The target is a Panacea domain-containing protein from Ligilactobacillus animalis.

Target sequence: MINSEGTTFADIQRMDPYFSDAIQLDSVSELVEKVRRLSQLNATDIAAYLVQRYHLNAFLLQKTLYYIYADYLEKYREPPFIADFEAFEHGPVEREVYRKNKYTDELEKSGLFEGKLAVYPKTAELLLTIKTTVEQCKQQYIAAWDDPGKNLTHRKGTPWSRARARQENLKILDEDICAYHHLERLPTLTK

Starting minibinder sequence: GLTLEEQLEKAVEEAREKLKKYGYKNPVLVANVPVNVIDIYGLDLDTGESVFLESAKLSAERN

All structures and changes in binding described here came from computation, not from experiment.

The first design made three replacements in the binder: Val35→Phe, Tyr41→Trp and Ala60→Ser. Loop residue Val35 had rested against target Gly115 and Lys116, while Tyr41, on the second strand, hydrogen-bonded to target Tyr18 and lay against Phe19. Ala60, also in a loop, had formed a backbone hydrogen bond with target Ala118 and touched Val119. Predicted affinity was lower than for the starting binder, which was kept. Trp41 preserved the tyrosine's contacts, but Phe35 found no lasting partner and Ser60 lost the backbone bond, so the loops were the likelier source of the decline.

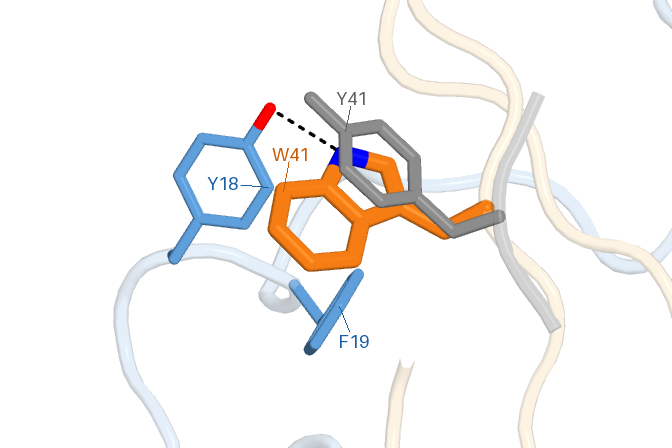
Tyr41→Trp beside target Tyr18 and Phe19, with the old side chain in gray, the new one in orange and target residues in blue. Only one of the repeated predictions is pictured each time, with dashes for its possible hydrogen bonds; the description keeps to bonds found in a majority of the models.

Leu8→Phe, Val12→Ser and Val33→Ala came next. In the binder's helix, Leu8 had met target Leu31, Val32 and Val35, and Val12 had grazed target Leu25 and Leu31. Val33, on the first strand, had leaned on target Val35 and Leu38. Computed binding went down. Phe8 added a contact with target Val28, but Ser12 and Ala33 only brushed the target. Removing carbon from beside this hydrophobic surface may have cost more than the ring supplied.

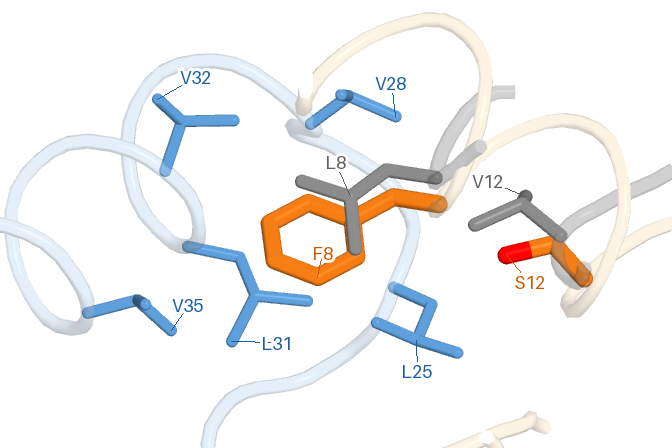
Leu8→Phe and Val12→Ser near target Leu25, Val28, Leu31, Val32 and Val35.

Another design combined Asn32→Lys and Pro34→His on the first strand with Ser59→Lys in a loop. Asn32 had skimmed target Tyr18, Phe19, Asp21 and Ala22, Ser59 had skimmed target Ala118 and Val119, and Pro34 had no regular partner. The calculation favored this combination, and it became the best design so far. Lys32 formed a salt bridge with target Asp21, donated a hydrogen bond to the backbone of Tyr18 and lay along Tyr18 and Ala22. Lysine suits such a site because its hydrocarbon stem can cover nonpolar surface while its charged tip reaches oxygen atoms. His34 and Lys59 made little or no contact, which suggests Lys32 mattered most, although it was not tested alone.

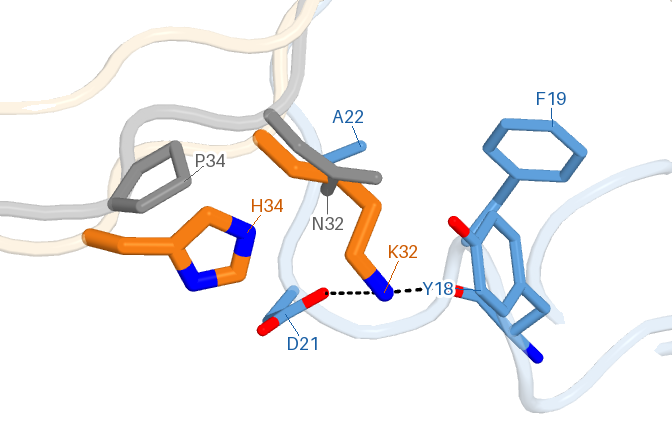
Asn32→Lys and Pro34→His, shown with target Tyr18, Phe19, Asp21 and Ala22.

On that background came Leu8→Phe, Lys32→Ser and Ile38→Gly. Leu8 had touched target Leu31 and Val32, Lys32 had held its salt bridge, and Ile38, on the second strand, had covered target Leu31 and Val35. The design was strongly disfavored by the calculation, which yielded no reliable binding arrangement. Serine cannot supply lysine's charge and glycine has no side chain, so two points of attachment probably vanished together.

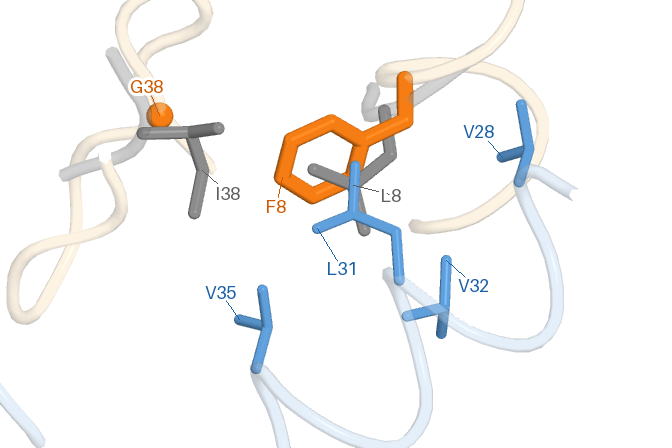
Leu8→Phe and Ile38→Gly near target Val28, Leu31, Val32 and Val35.

Val30→Ser, Tyr41→Leu and Leu58→Val were then tried together. First-strand Val30 had contacted target Phe9, Phe19 and Gln24, Tyr41 had engaged target Tyr18 and Phe19, and loop residue Leu58 had reached target Val35 and Val119. Predicted affinity was about the same, and the replacements were not adopted. Ser30 still touched target Phe9, Leu41 touched Tyr18 and Val58 touched Val119. These positions apparently tolerated smaller side chains, even without the tyrosine's hydrogen bond.

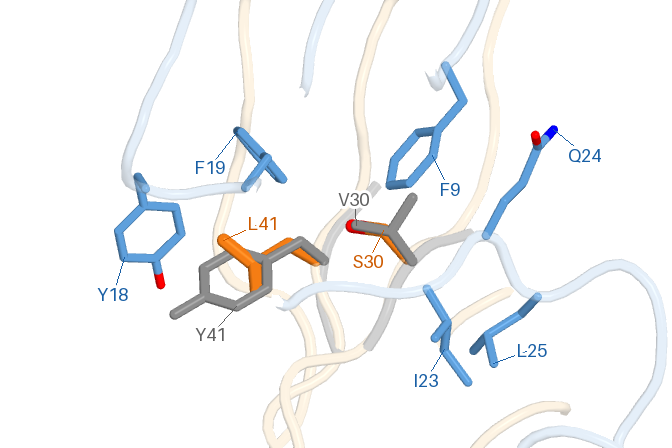
Val30→Ser and Tyr41→Leu among target Phe9, Tyr18, Phe19, Ile23, Gln24 and Leu25.

Val28→Ile lengthened a first-strand side chain that had rested on target Gln24. Computed binding hardly moved, and valine stayed. The isoleucine also reached target Phe9, but binder Leu45 lost touch with that ring, so one contact may simply have displaced another.

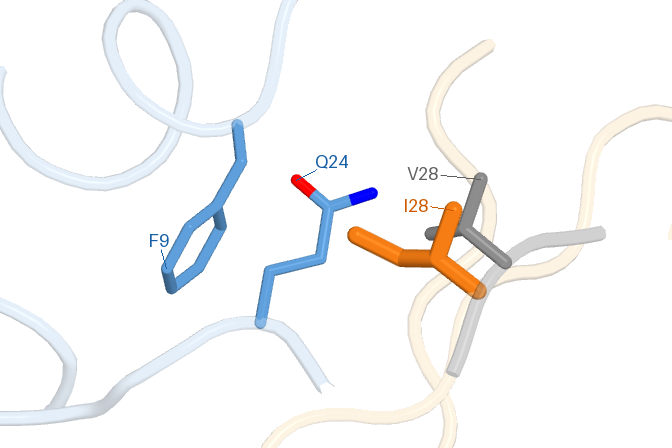
Val28→Ile beside target Phe9 and Gln24.

Gly48→Val added a side chain on the third strand, where glycine had only just reached target Ile12. The calculation showed no clear preference, so glycine was retained. Valine did settle against the isoleucine, but this small hydrophobic contact seemed to add little.

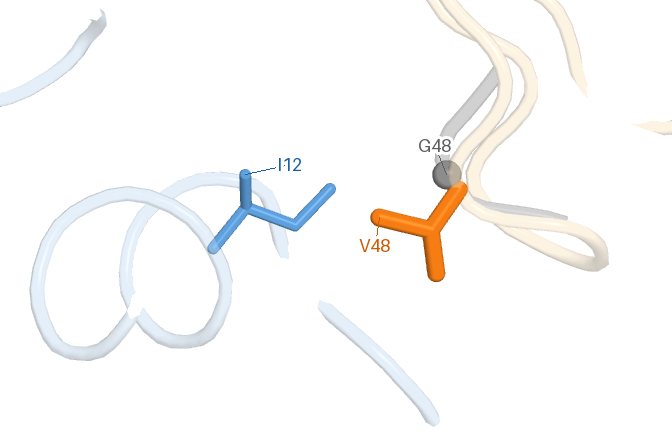
Gly48→Val next to target Ile12.

Ile38→Glu changed the binder residue lying over target Leu31 and Val35. The replacement was predicted to weaken binding. Glutamate made no persistent contact, and binder Lys32, Asn36 and Leu58 each lost a partner. A carboxylate is costly to remove from water, and these hydrocarbon side chains could offer it nothing in return, which probably explained the decline.

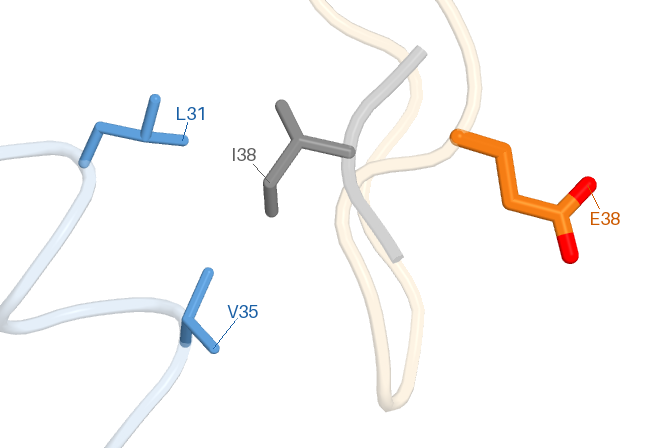
Ile38→Glu opposite target Leu31 and Val35.

The next design carried Leu8→Asn, Val33→Leu and Leu58→Gln. Leu8 had contacted target Leu31 and Val32, Val33 had met target Lys34, Val35 and Leu38, and Leu58 had touched target Val35 and Val119. Predicted affinity was far lower, and the binder could not be placed with any certainty. Putting two polar amides against nonpolar surface may have been responsible, although the change of shape at position 33 could also have contributed.

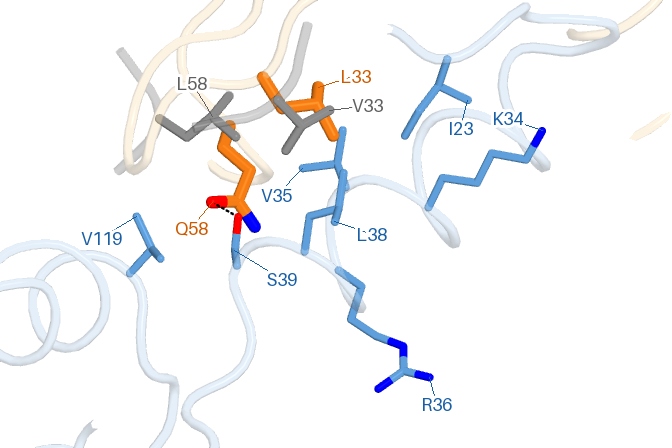
Val33→Leu and Leu58→Gln with target Ile23, Lys34, Val35, Arg36, Leu38, Ser39 and Val119.

Val12→Leu, Ala31→Leu and Val35→Glu followed. Val12 had touched target Val28, and binder Val35 had rested on target Gly115 and Lys116. Ala31, on the first strand, had shared a backbone hydrogen bond with target Ile23 and contacted Leu25. Computed binding fell sharply. Leu12 now met target Leu25, the new Leu31 turned to the target's own Leu31, and binder Leu29 lost its backbone bond to Leu25. Glu35 kept the valine's neighbors, added target Leu112 and bonded through its backbone to Ser39, yet formed no salt bridge with Lys116. Crowding near target Leu25 and an unpaired charge were both possible causes.

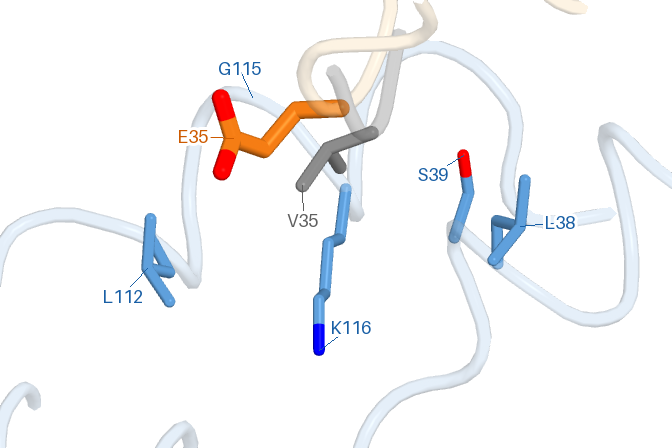
Val35→Glu amid target Leu38, Ser39, Leu112, Gly115 and Lys116.

Glu14→Lys, Arg16→Glu and Lys59→Tyr altered two helix residues with no stable target contacts and a loop residue that grazed target Ala118. Expected affinity was essentially unchanged, and none was carried forward. The new side chains remained just as detached, presumably leaving their charge and size of little consequence.

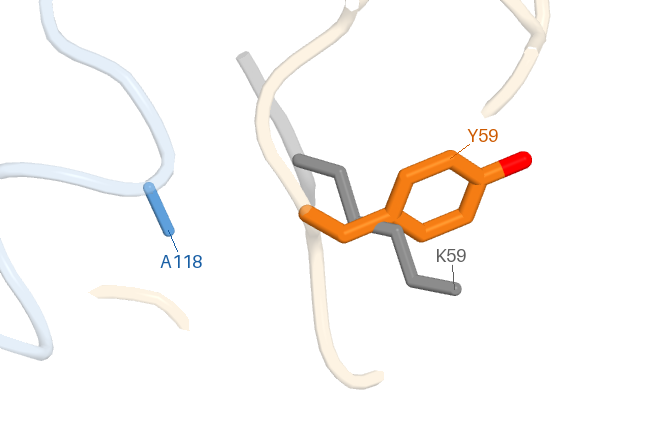
Lys59→Tyr near target Ala118.

Leu8→Ala shortened the helix side chain that had pressed against target Leu31 and Val32. This was expected to enhance affinity, and the result became the best design so far. Ala8 only brushed target Val28, Leu31 and Val32, but contacts appeared elsewhere. Binder Glu5 formed a salt bridge with target Arg36, Ile40 regained a contact with target Leu25, and Arg62 hydrogen-bonded to the backbone of target Leu117. A few nonpolar contacts were lost, but the smaller side chain may have let the whole binder seat itself better.

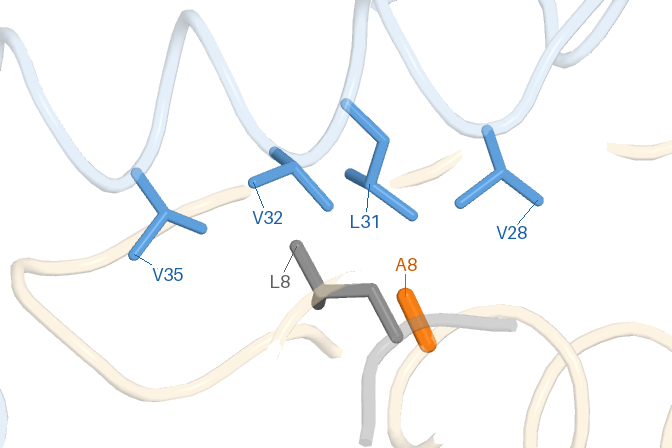
Leu8→Ala facing target Val28, Leu31, Val32 and Val35.

With Ala8 in place, Ala31→Phe enlarged the residue that had bonded to the backbone of target Ile23 and touched Leu25. Predicted binding stayed roughly level, and alanine was kept. The backbone bond survived and the ring met target Ile23 and Leu31, but binder Leu29 lost its bond and contact with target Leu25. The added surface plausibly offset the disturbed strand pairing, so bulk here was not necessarily harmful.

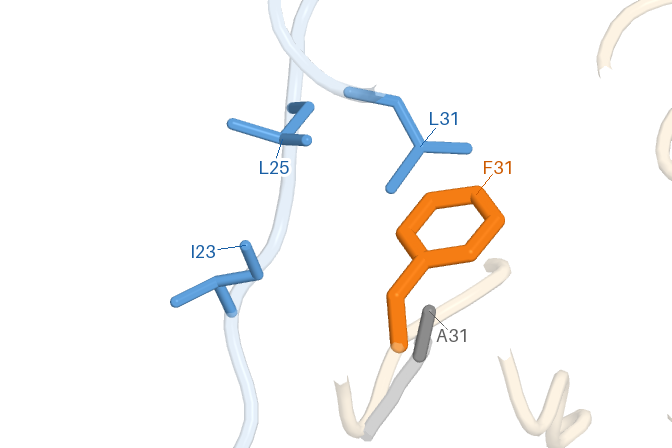
Ala31→Phe among target Ile23, Leu25 and Leu31.

Glu5→Leu, Val35→Phe and Leu58→Tyr were introduced together. Glu5 had paired with target Arg36 and touched Val32. Binder Val35 had contacted target Ser39, Gly115 and Lys116, with a backbone bond to the serine, and Leu58 had touched target Val35. The set was predicted to weaken binding greatly. Leu5 shifted to target Val28, Phe35 met Leu112 and Lys116 without the backbone bond, and Tyr58 made only glancing contacts. Binder Glu61 took over the pairing with Arg36, but Arg62 lost its bonds to the backbone of target Leu117 and Ala118. The two rings may have pushed the loops out of position.

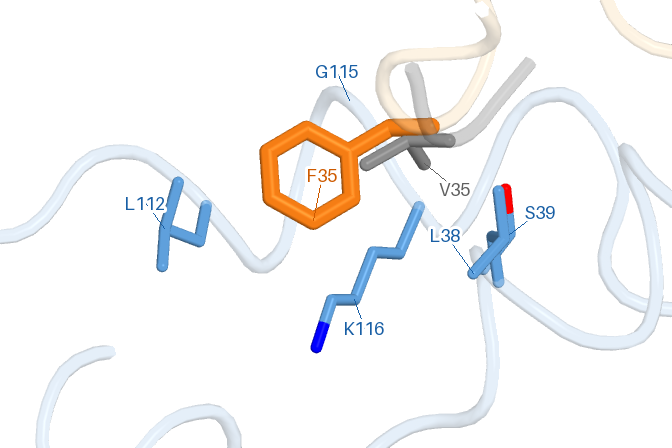
Val35→Phe with target Leu38, Ser39, Leu112, Gly115 and Lys116.

Glu9→Trp, Ile38→Lys and Tyr41→Glu replaced a helix residue touching target Val28, the isoleucine on target Leu31 and the tyrosine against target Tyr18 and Phe19. Computed binding dropped steeply, and no dependable complex emerged. A charge at position 38 was again a likely liability, though glutamate beside the aromatic rings and the bulky tryptophan could have shared the blame.

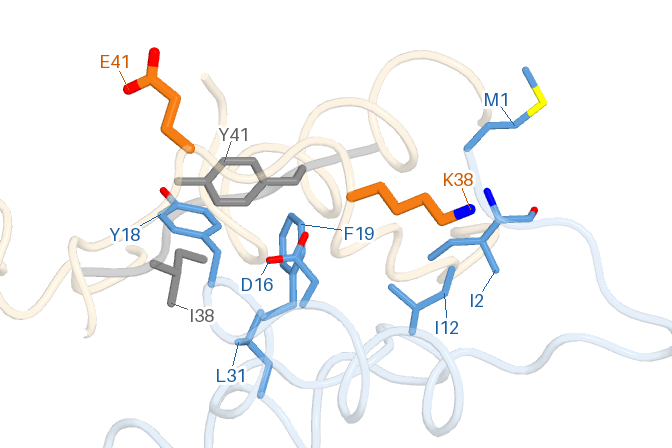
Tyr41→Glu and Ile38→Lys, overlaid on the earlier design's pose, with target Met1, Ile2, Ile12, Asp16, Tyr18, Phe19 and Leu31.

A further design held Leu4→Gly, Val30→Trp and Val35→Asp. Leu4, in the helix, had lain against target Val32 and Arg36, Val30 against target Phe9, Phe19 and Gln24, and binder Val35 against target Ser39, Gly115 and Lys116. It was expected to reduce affinity substantially. Trp30 spread across target Phe9, Tyr18, Phe19 and Ala22, but Gly4 gave up the leucine's contacts, Asp35 kept only the backbone bond to target Ser39, and binder Glu5 lost its salt bridge. Those losses probably outweighed anything the tryptophan offered.

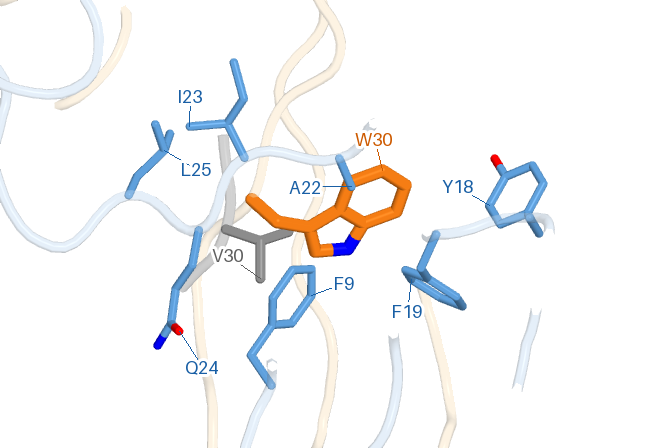
Val30→Trp among target Phe9, Tyr18, Phe19, Ala22, Ile23, Gln24 and Leu25.

Ala8→Leu, Ala31→Leu and Ile40→Ala were also combined. Ala8 had skimmed target Val28, Leu31 and Val32, while Ala31 and second-strand Ile40 had both touched target Leu25. Predicted affinity was much lower. Both leucines met target Leu31, Ala40 fell out of contact, and binder Leu29 slipped off target Leu25. The salt bridge from binder Glu5 also disappeared. Undoing the earlier gain at position 8 while uncovering target Leu25 was a plausible explanation.

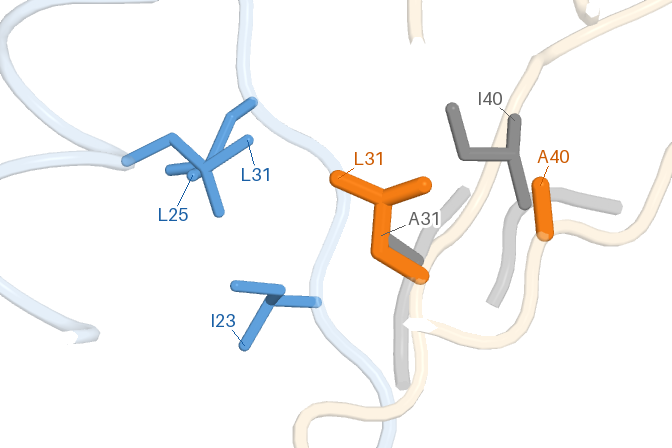
Ala31→Leu and Ile40→Ala near target Ile23, Leu25 and Leu31.

Ala60→Val changed the loop residue that had bonded to the backbone of target Ala118 and touched Val119. The calculation disfavored it. Val60 moved to target Ser39 and Gln40, abandoning the backbone bond, and binder Arg62 lost its bond to target Leu117. The branched side chain probably did not fit where alanine had sat.

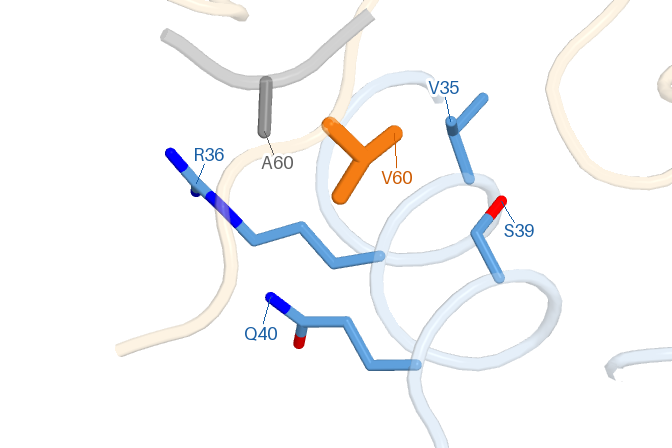
Ala60→Val, with the old binder overlaid on the new pose, near target Val35, Arg36, Ser39 and Gln40.

The best design overall carried Leu8→Ala, Asn32→Lys, Pro34→His and Ser59→Lys. Its interface was modelled with confidence, and its predicted affinity was far higher than that of the starting binder.

Final sequence: GLTLEEQAEKAVEEAREKLKKYGYKNPVLVAKVHVNVIDIYGLDLDTGESVFLESAKLKAERN

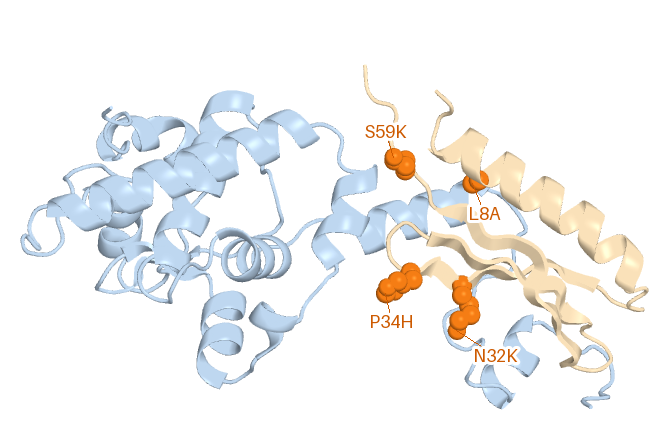
The final complex, with the target in pale blue, the binder in pale orange and side chains that differ from the start as orange spheres.

Against this target, the predictions favor a binder strand whose residues 29 and 31 pair with the backbone of target Leu25 and Ile23, supported by nonpolar side chains. Ile38, over target Leu31, has the clearest evidence, while Val33, Val35 and Ile40 were only replaced in combinations, all disfavored. The preferred charged residues have partners within reach: binder Lys32 with target Asp21, Glu5 with target Arg36, and Arg62 with the target backbone at Leu117, Ala118 and Tyr120. Alanine is favored at position 8, facing the target's helix, and at position 60, where the backbone bonds to target Ala118.

The calculations argue against charge at position 38, branching at position 60 and, less directly, aromatic or acidic side chains at position 35. Extra hydrophobic bulk at positions 28, 31 and 48 brought no predicted gain, so a new contact is best judged by what happens to the rest of the interface.